# Supplementary Note: Sequential redesign of a minibinder against GDP-mannose pyrophosphatase

## Starting design and target

The starting design was a minibinder of 67 residues, rich in charged side chains. The target was bacterial GDP-mannose pyrophosphatase, an enzyme that hydrolyses GDP-mannose. All structures and binding outcomes described here were computed by a structure prediction model; none was measured.

Target sequence: MTRKPDITTLDSREVYSNRWMRVREDRVLRADGSSGIYGVVEKPDFVVVVPVEGDCVHLVEQFRYPSQARFWEFPQGAWEQAPDTAPAEVARAELREETGLEAAELVHAGSLLLAPGYSTQSYHVFLARGLIRGEAQLEREEQDLVTARFKLAEVEERVRDGRIRDATTVAALGLLRLRGLL

Starting binder sequence: MTEREKRRLRRAFYQFDRALEMYLESDDDMDLNLEDALKELAAVSKKLAKKDPEGFAELMAELIAAV

Predicted structure:
């Protein structure tokens, strides 16, 4: 038996776009026959990489323009120019570009929805082990990126007291803990 | 100095400045980050100061002034 969709798209229009995202506004029909609008932000899926070295993890600190502050985060990003790239390949690239590290082992821990109430984005969570320092490949936009090693216990303390607030970082940590990988 | 060399010096300096702030704000667990940053800044500075003393001095003065 096929279930009827809870909300049906009647039409869709692009209301904004740039090289990182597309925003559309859909007219929708709800199951009770009422109609409305729904704004959707389209962005490519991304990856989050948790680089483990003994009892430490590597984080990056970067400026987040919408929040007007710098935040410590696990390495994360997307390859907008090559959206068909396998998530594991993107993860290796992001790790190398942001931290200068290569990983001997890369474990896919799952995927999560970023903000399903308005965004199409999901992200893949990877655990990286066997870290080897390689040559950093600095992109223009990564010039102010800071990297550091933290004891895992220190990261957890910073989450508990609100010094680490990147939701993707907290979710990746939580997922790895729940799956027994950390 | 090339643009790549300038970026490397700027990054090394910024890594050091941030690592020092973290060390001063946190417990002793941050001392390895400060040590790593100092080693990299020293290595980059020695190379570039030998290669282009005037360019090195000018960029370092700019970086120090921005702290």
């Amino acid at each position: 038996m096929t279930r009827k969709p809870d909300i049906t798209t009647l039409d869709s229009r692009e209301v904004y776009s740039n090289r990182w995202m597309r925003v559309r506004e859909d007219r929708v029909l709800r199951a009770d026959g009422s109609s409305g609008i729904y704004g959707v932000v389209e962005k490519p899926d991304f990856v989050v990489v948790v680089p483990v070295e003994g009892d430490c993890v590597h984080l990056v600190e970067q400026f987040r323009y919408p929040s007007q502050a710098r935040f410590w985060e696990f390495p994360q990003g997307a390859w907008e120019q090559a959206p068909d790239t396998a998530p594991a390949e993107v993860a290796r690239a992001e790790l190398r570009e942001e931290t200068g590290l290569e990983a001997a082992e890369l474990v896919h821990a799952g995927s999560l929805l970023l903000a399903p109430g308005y965004s199409t984005q999901s992200y893949h969570v990877f655990l990286a082990r066997g870290l080897i320092r390689g040559e950093a490949q600095l992109e223009r936009e990564e010039q102010d990126l800071v990297t550091a090693r933290f004891k895992l216990a220190e990261v957890e303390e910073r989450v508990r007291d609100g010094r680490i607030r990147d939701a993707t970082t907290v979710a990746a940590l939580g997922l790895l803990r729940l799956r027994g990988l950390l | 100095m090339t643009e790549r060399e300038k970026r490397r010096l700027r990054r090394a300096f910024y890594q050091f400045d941030r690592a020092l702030e973290m060390y001063l704000e946190s417990d002793d667990d941050m001392d390895l980050n400060l040590e790593d940053a100092l080693k990299e800044l020293a290595a980059v500075s020695k190379k570039l100061a030998k290669k282009d003393p005037e360019g090195f001095a000018e960029l370092m003065a700019e970086l120090i002034a921005a702290v």

The model could not place the starting design on the target with any confidence, so its original contacts are unknown. In the binder, helix 1 leads into a short loop around residues 27 to 29, and helix 2 follows. Each trial below introduced one or more mutations into the parent, meaning the best design up to that point.

## Trial 1: D28G/L32Y/D36V

D28G/L32Y/D36V was flagged as probably tighter than the starting design in the model's prediction, and it became the parent. Position 28 lies in the loop, and positions 32 and 36 lie on helix 2. Tyr32 now lay against the target's His58 and Arg149 and hydrogen-bonded to Arg133, while Val36 rested against Arg133. Gly28 made no lasting contact. A tyrosine offers both an aromatic face and a polar hydroxyl, which may suit this mix of histidine and arginine, but the three mutations were not separated.

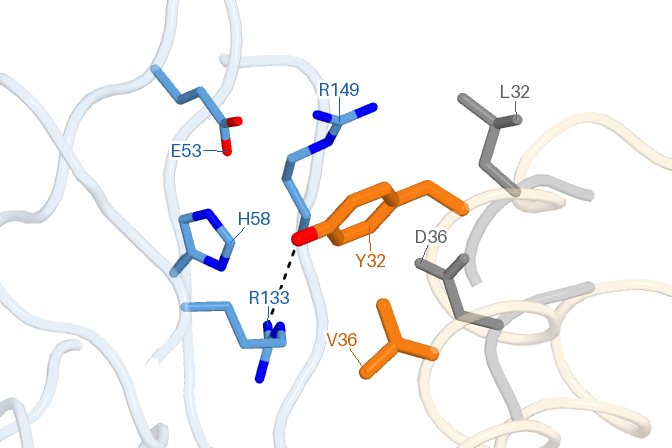
Close-up of L32Y and D36V, with the old side chains in gray, the new ones in orange and the target's Glu53, His58, Arg133 and Arg149 in blue. Here and below, any dashes link polar atoms that lie close in one sampled model; some don't hold up in repeat predictions, and the text doesn't count them.

## Trial 2: R4H/K47E/A49S

When R4H/K47E/A49S was put into the binder, predicted affinity for the target rose, and the triple mutant became the parent. Arg4, on helix 1, had formed a salt bridge with the target's Glu141; His4 kept no lasting contact. Positions 47 and 49, on helix 2, touched nothing steadily before or after. The pose shifted, however. The binder's Arg11 came to rest on Leu138, and its Asp27 paired with Arg158 while sitting uncomfortably near Glu154, whereas Met30 left Phe150. The new pairing with Arg158 may have outweighed the lost one, though no single mutation can be credited.

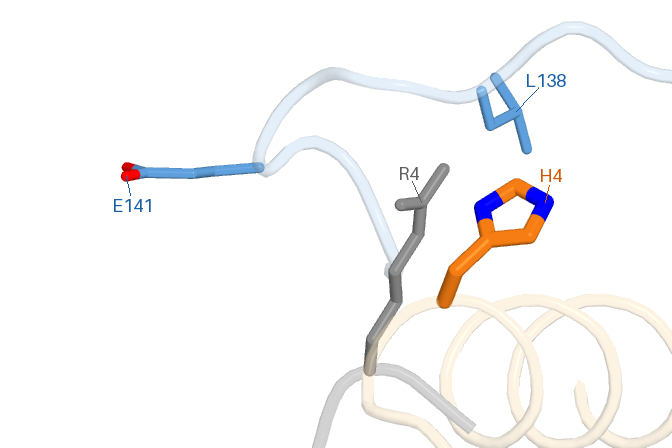
Close-up of R4H, with the target's Leu138 and Glu141.

## Trial 3: D27E

Once the D27E variant was considered, binding was predicted to increase greatly relative to the parent, and the mutation was carried forward. Asp27, in the loop, had formed a salt bridge with the target's Arg158 but also lay close to the like-charged Glu154. Glu27 kept the salt bridge without that clash of charge. The longer side chain, with the same negative charge, probably reached Arg158 while easing the repulsion.

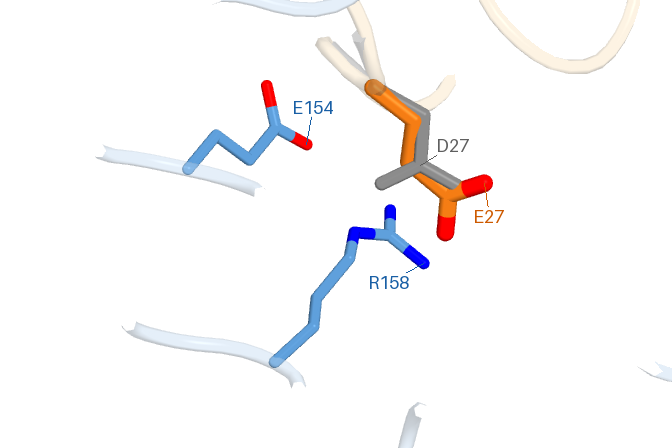
Close-up of D27E, with the target's Glu154 and Arg158.

## Trial 4: R7K/R11E/Y32K

R7K/R11E/Y32K was flagged as probably far looser than the parent in the model's prediction, and the parent was kept. On helix 1, Arg7 had only grazed Gln143, while Arg11 had rested on Leu138 and hydrogen-bonded to the backbone of Leu145. In a different pose, Lys7 contacted Glu141 and Gln143 and hydrogen-bonded to the backbone of Leu145, but lay near the like-charged Arg140. Glu11 formed a salt bridge with Arg140, touched Val146 and hydrogen-bonded to the backbone of Thr147. On helix 2, Lys32 lost all of Tyr32's contacts with His58, Arg133 and Arg149. Losing the aromatic ring beside two arginines may have cost more than the new contacts returned, but the mutations were tested together.

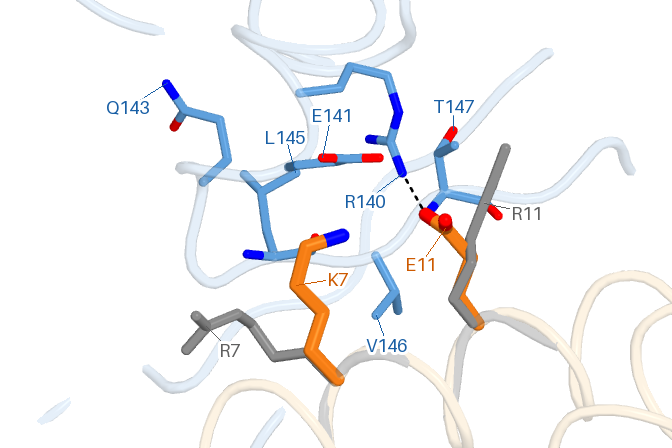
Close-up of R11E and R7K, the old binder laid onto the new pose, with the target's Arg140, Glu141, Gln143, Leu145, Val146 and Thr147.

## Trial 5: E5D

When E5D was put into the binder, predicted affinity for the target held at about the same level, and the parent was kept. Position 5, on helix 1, had no lasting contact with the target as either glutamate or aspartate. A change that preserved the charge at a site away from the interface would be expected to matter little.

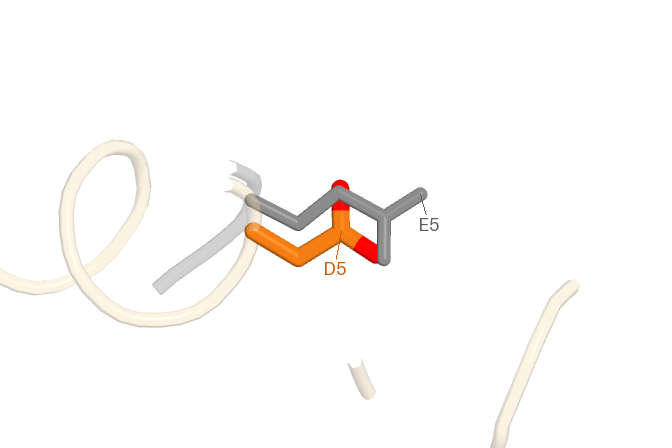
Close-up of E5D, with no target residue close enough to be drawn.

## Trial 6: M30A

Once the M30A variant was considered, binding was predicted to increase relative to the parent, and the mutation was carried forward. Position 30 opens helix 2. Neither Met30 nor Ala30 made a lasting contact, and the binder's Tyr14 lost its contact with the target's Val146. The contacts therefore do not explain the gain.

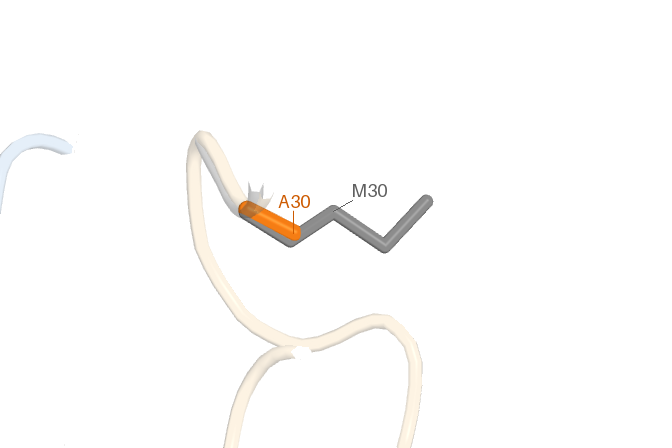
Close-up of M30A, with no target residue close enough to be drawn.

## Trial 7: H4R

H4R was flagged as probably indistinguishable from the parent in the model's prediction, and the parent was kept. His4, on helix 1, had made only slight contact with the target's Leu138 and Glu139, and Arg4 held nothing steadily. With so little at stake at this site, a neutral result was plausible.

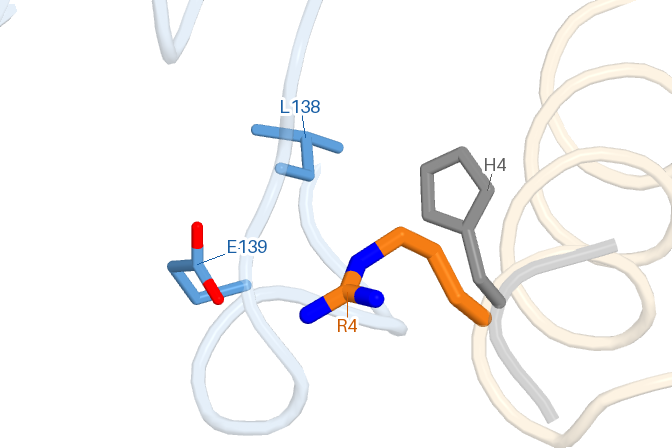
Close-up of H4R, with the target's Leu138 and Glu139.

## Trial 8: H4R/Y32L/N33W

When H4R/Y32L/N33W was put into the binder, predicted affinity for the target fell sharply, and the parent was kept. On helix 2 of the parent, Tyr32 lay against His58 and Arg149 and hydrogen-bonded to Arg133; the neighbouring Asn33 rested on Ala148 and Arg149, and its side chain hydrogen-bonded to the backbone of Arg149. The variant could not be placed confidently, so its own contacts are unknown. H4R alone had been neutral, which points towards the helix 2 pair. Leucine and tryptophan cannot reproduce the polar roles of tyrosine and asparagine, respectively, but the two were not separated.

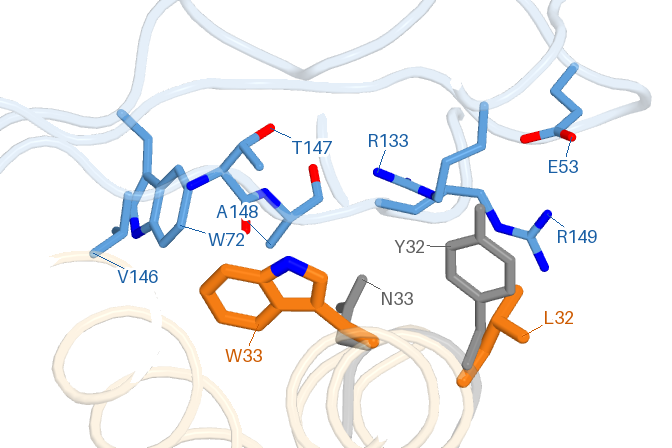
Close-up of N33W and Y32L, the variant laid onto the earlier design's pose, with the target's Glu53, Trp72, Arg133, Val146, Thr147, Ala148 and Arg149.

## Trial 9: H4R/D17Y/L20V

Once the H4R/D17Y/L20V variant was considered, binding was predicted to stay about level with the parent, which was kept. All three positions lie on helix 1. Arg4 only brushed Glu139, and positions 17 and 20 touched nothing steadily before or after. Elsewhere, the binder's Tyr14 regained Val146, while Glu27 lost its salt bridge with Arg158. These two changes may have offset each other.

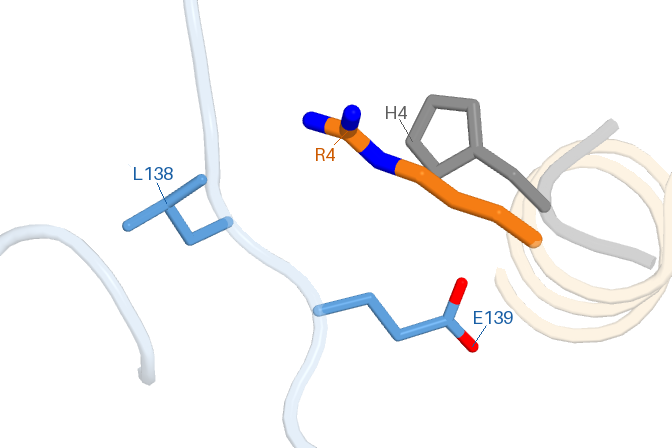
Close-up of H4R, with the target's Leu138 and Glu139.

## Trial 10: R18E/E27N/E40L

R18E/E27N/E40L was flagged as probably far looser than the parent in the model's prediction, and the parent was kept. On helix 1, Arg18 had formed a salt bridge with the target's Glu61 and lain against Val146. In the loop, Glu27 had paired with Arg158, and on helix 2, Glu40 had only grazed Arg133. The variant had no reliable placement. R18E would set a negative charge against Glu61, and E27N would remove the charge that paired with Arg158; either could have contributed.

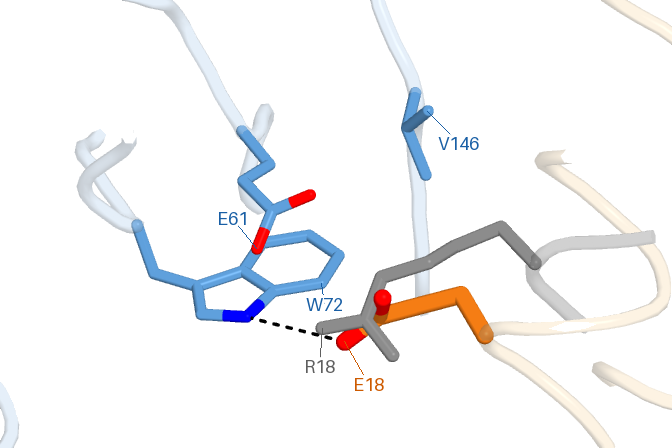
Close-up of R18E, with the target's Glu61, Trp72 and Val146.

## Trial 11: E27R/V36P/E40D

When E27R/V36P/E40D was put into the binder, predicted affinity for the target fell sharply, and the parent was kept. Glu27 had held its salt bridge with Arg158, while Val36 and, more faintly, Glu40 had touched Arg133. The model settled on no dependable pose for the variant. E27R would bring a positive charge towards Arg158, and V36P would put a proline, which disfavours helices, within helix 2. Their shares of the loss remain unknown.

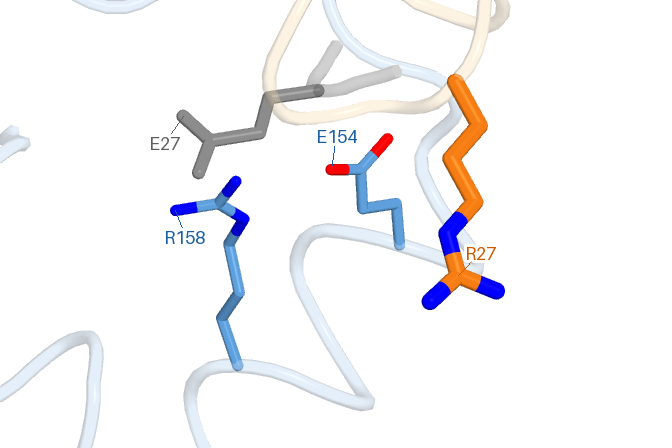
Close-up of E27R, the variant laid onto the earlier design's pose, with the target's Glu154 and Arg158.

## Trial 12: R11G/D29Y/N33S

Once the R11G/D29Y/N33S variant was considered, binding was predicted to decrease greatly relative to the parent, which was kept. Arg11, on helix 1, had only a faint contact with Leu138. In the loop, Asp29 had both a salt bridge and a backbone-to-backbone hydrogen bond with Arg149, and Asn33 on helix 2 had contacted Ala148 and Arg149. The variant's pose was too uncertain to read. Loss of the negative charge facing Arg149 is a plausible contributor, but not an isolated one.

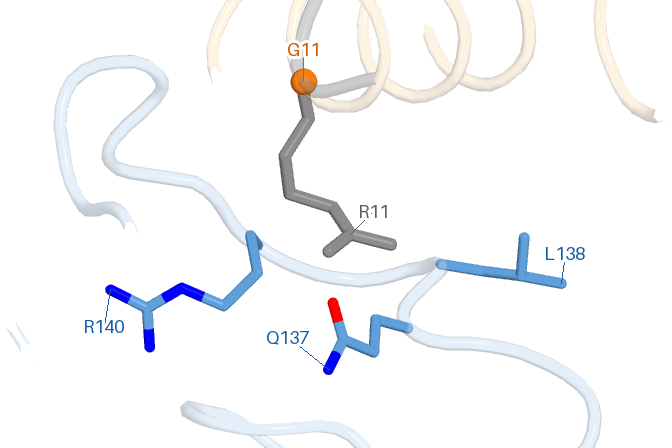
Close-up of R11G, the variant laid onto the earlier design's pose, with the target's Gln137, Leu138 and Arg140.

## Trial 13: Y14W

Y14W was flagged as probably indistinguishable from the parent in the model's prediction, and the parent was kept. Tyr14, on helix 1, had lightly touched the target's Gln143 and Asp144; Trp14 lay more firmly against Asp144. One aromatic residue replaced another, and the fuller contact apparently added little.

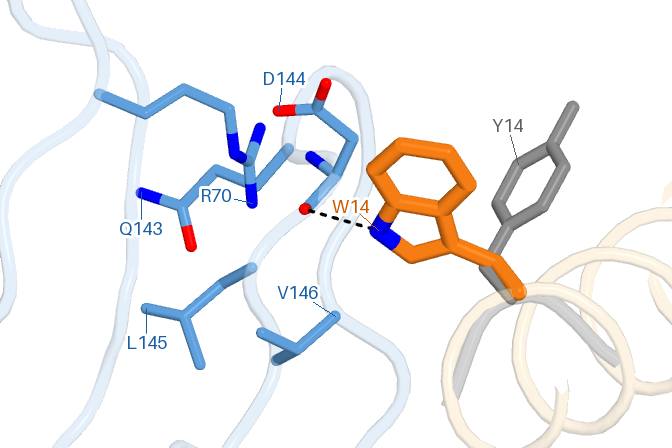
Close-up of Y14W, with the target's Arg70, Gln143, Asp144, Leu145 and Val146.

## Trial 14: E35K

When E35K was put into the binder, predicted affinity for the target held at about the same level, and the parent was kept. Position 35, on helix 2, had no lasting contact with the target as either residue. Even a reversal of charge seems to have mattered little there.

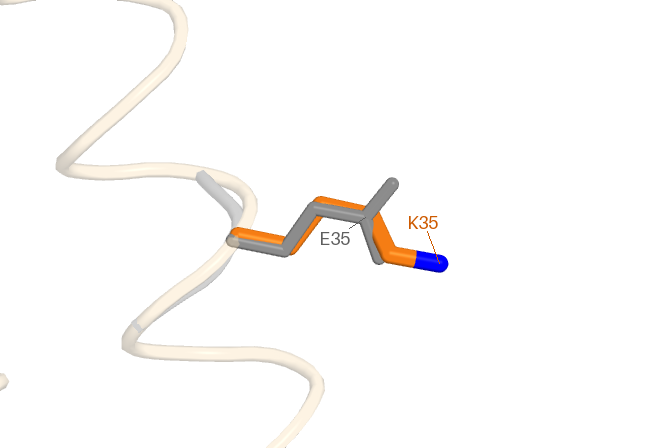
Close-up of E35K, with no target residue close enough to be drawn.

## Trial 15: Y32R

Once the Y32R variant was considered, binding was predicted to decrease relative to the parent, which was kept. Tyr32 had lain against His58 and Arg149 and hydrogen-bonded to Arg133. Arg32 gained a salt bridge with Glu53 and still touched Arg149, but it sat near two like charges, Arg133 and Arg149. That repulsion, together with the lost aromatic ring, probably outweighed the new salt bridge.

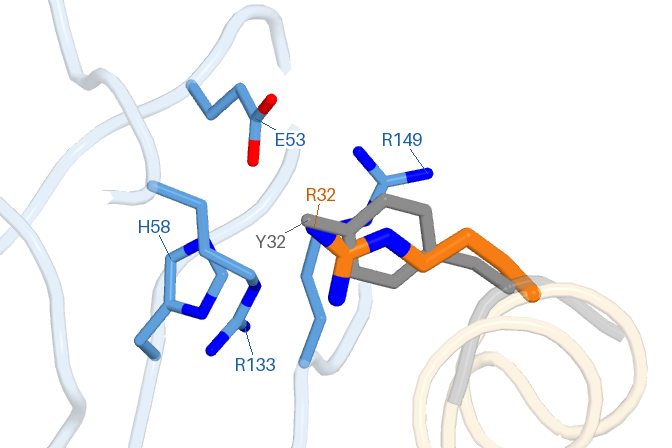
Close-up of Y32R, with the target's Glu53, His58, Arg133 and Arg149.

## Final design

The best design overall was the M30A variant from trial 6, which also carried D28G/L32Y/D36V, R4H/K47E/A49S and D27E. It was predicted to bind far better than the starting design, and its pose was modelled with confidence.

Final binder sequence: MTEHEKRRLRRAFYQFDRALEMYLESEGDADYNLEVALKELAAVSKELSKKDPEGFAELMAELIAAV

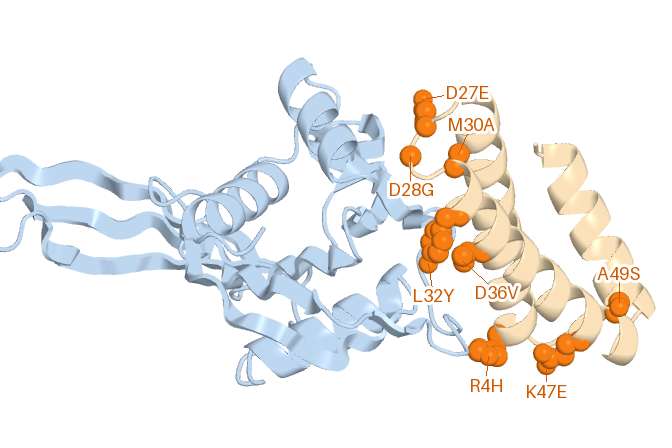
The whole final complex, with the target in pale blue, the binder in pale orange and the side chains that differ from the start shown as orange spheres.

## What this target wants from a binder

The predictions favor a binder that answers the charges of the target's surface. Near the loop and helix 2, the target presents Arg133, Arg149 and Arg158. Position 32 is best served by tyrosine: arginine alone was worse there, and lysine and leucine appeared only in combinations that failed. At position 27, glutamate clearly surpassed aspartate, although trial 9 held level without the salt bridge to Arg158. Asp29 and Asn33 both engage Arg149 and seem worth keeping, as does Val36 against Arg133, but replacements there were tested only in groups.

On helix 1, Arg18 pairs with Glu61, so a negative charge there is best avoided, again with the doubt of a combined test. Gln15 hydrogen-bonds to the backbone of Thr147, Met22 lies against Trp72, Ala148 and Phe150, and Arg8 rests on Leu138. None of these three was varied, so only their contacts argue for keeping them.

Positions 4, 5, 14 and 35 tolerated the single changes tried and offer room for other aims. Alanine at position 30 was favored over methionine for reasons the contacts do not reveal. Above all, the predictions advise against placing positive charge beside the target's arginines, or giving up polar and aromatic contacts there for purely greasy ones.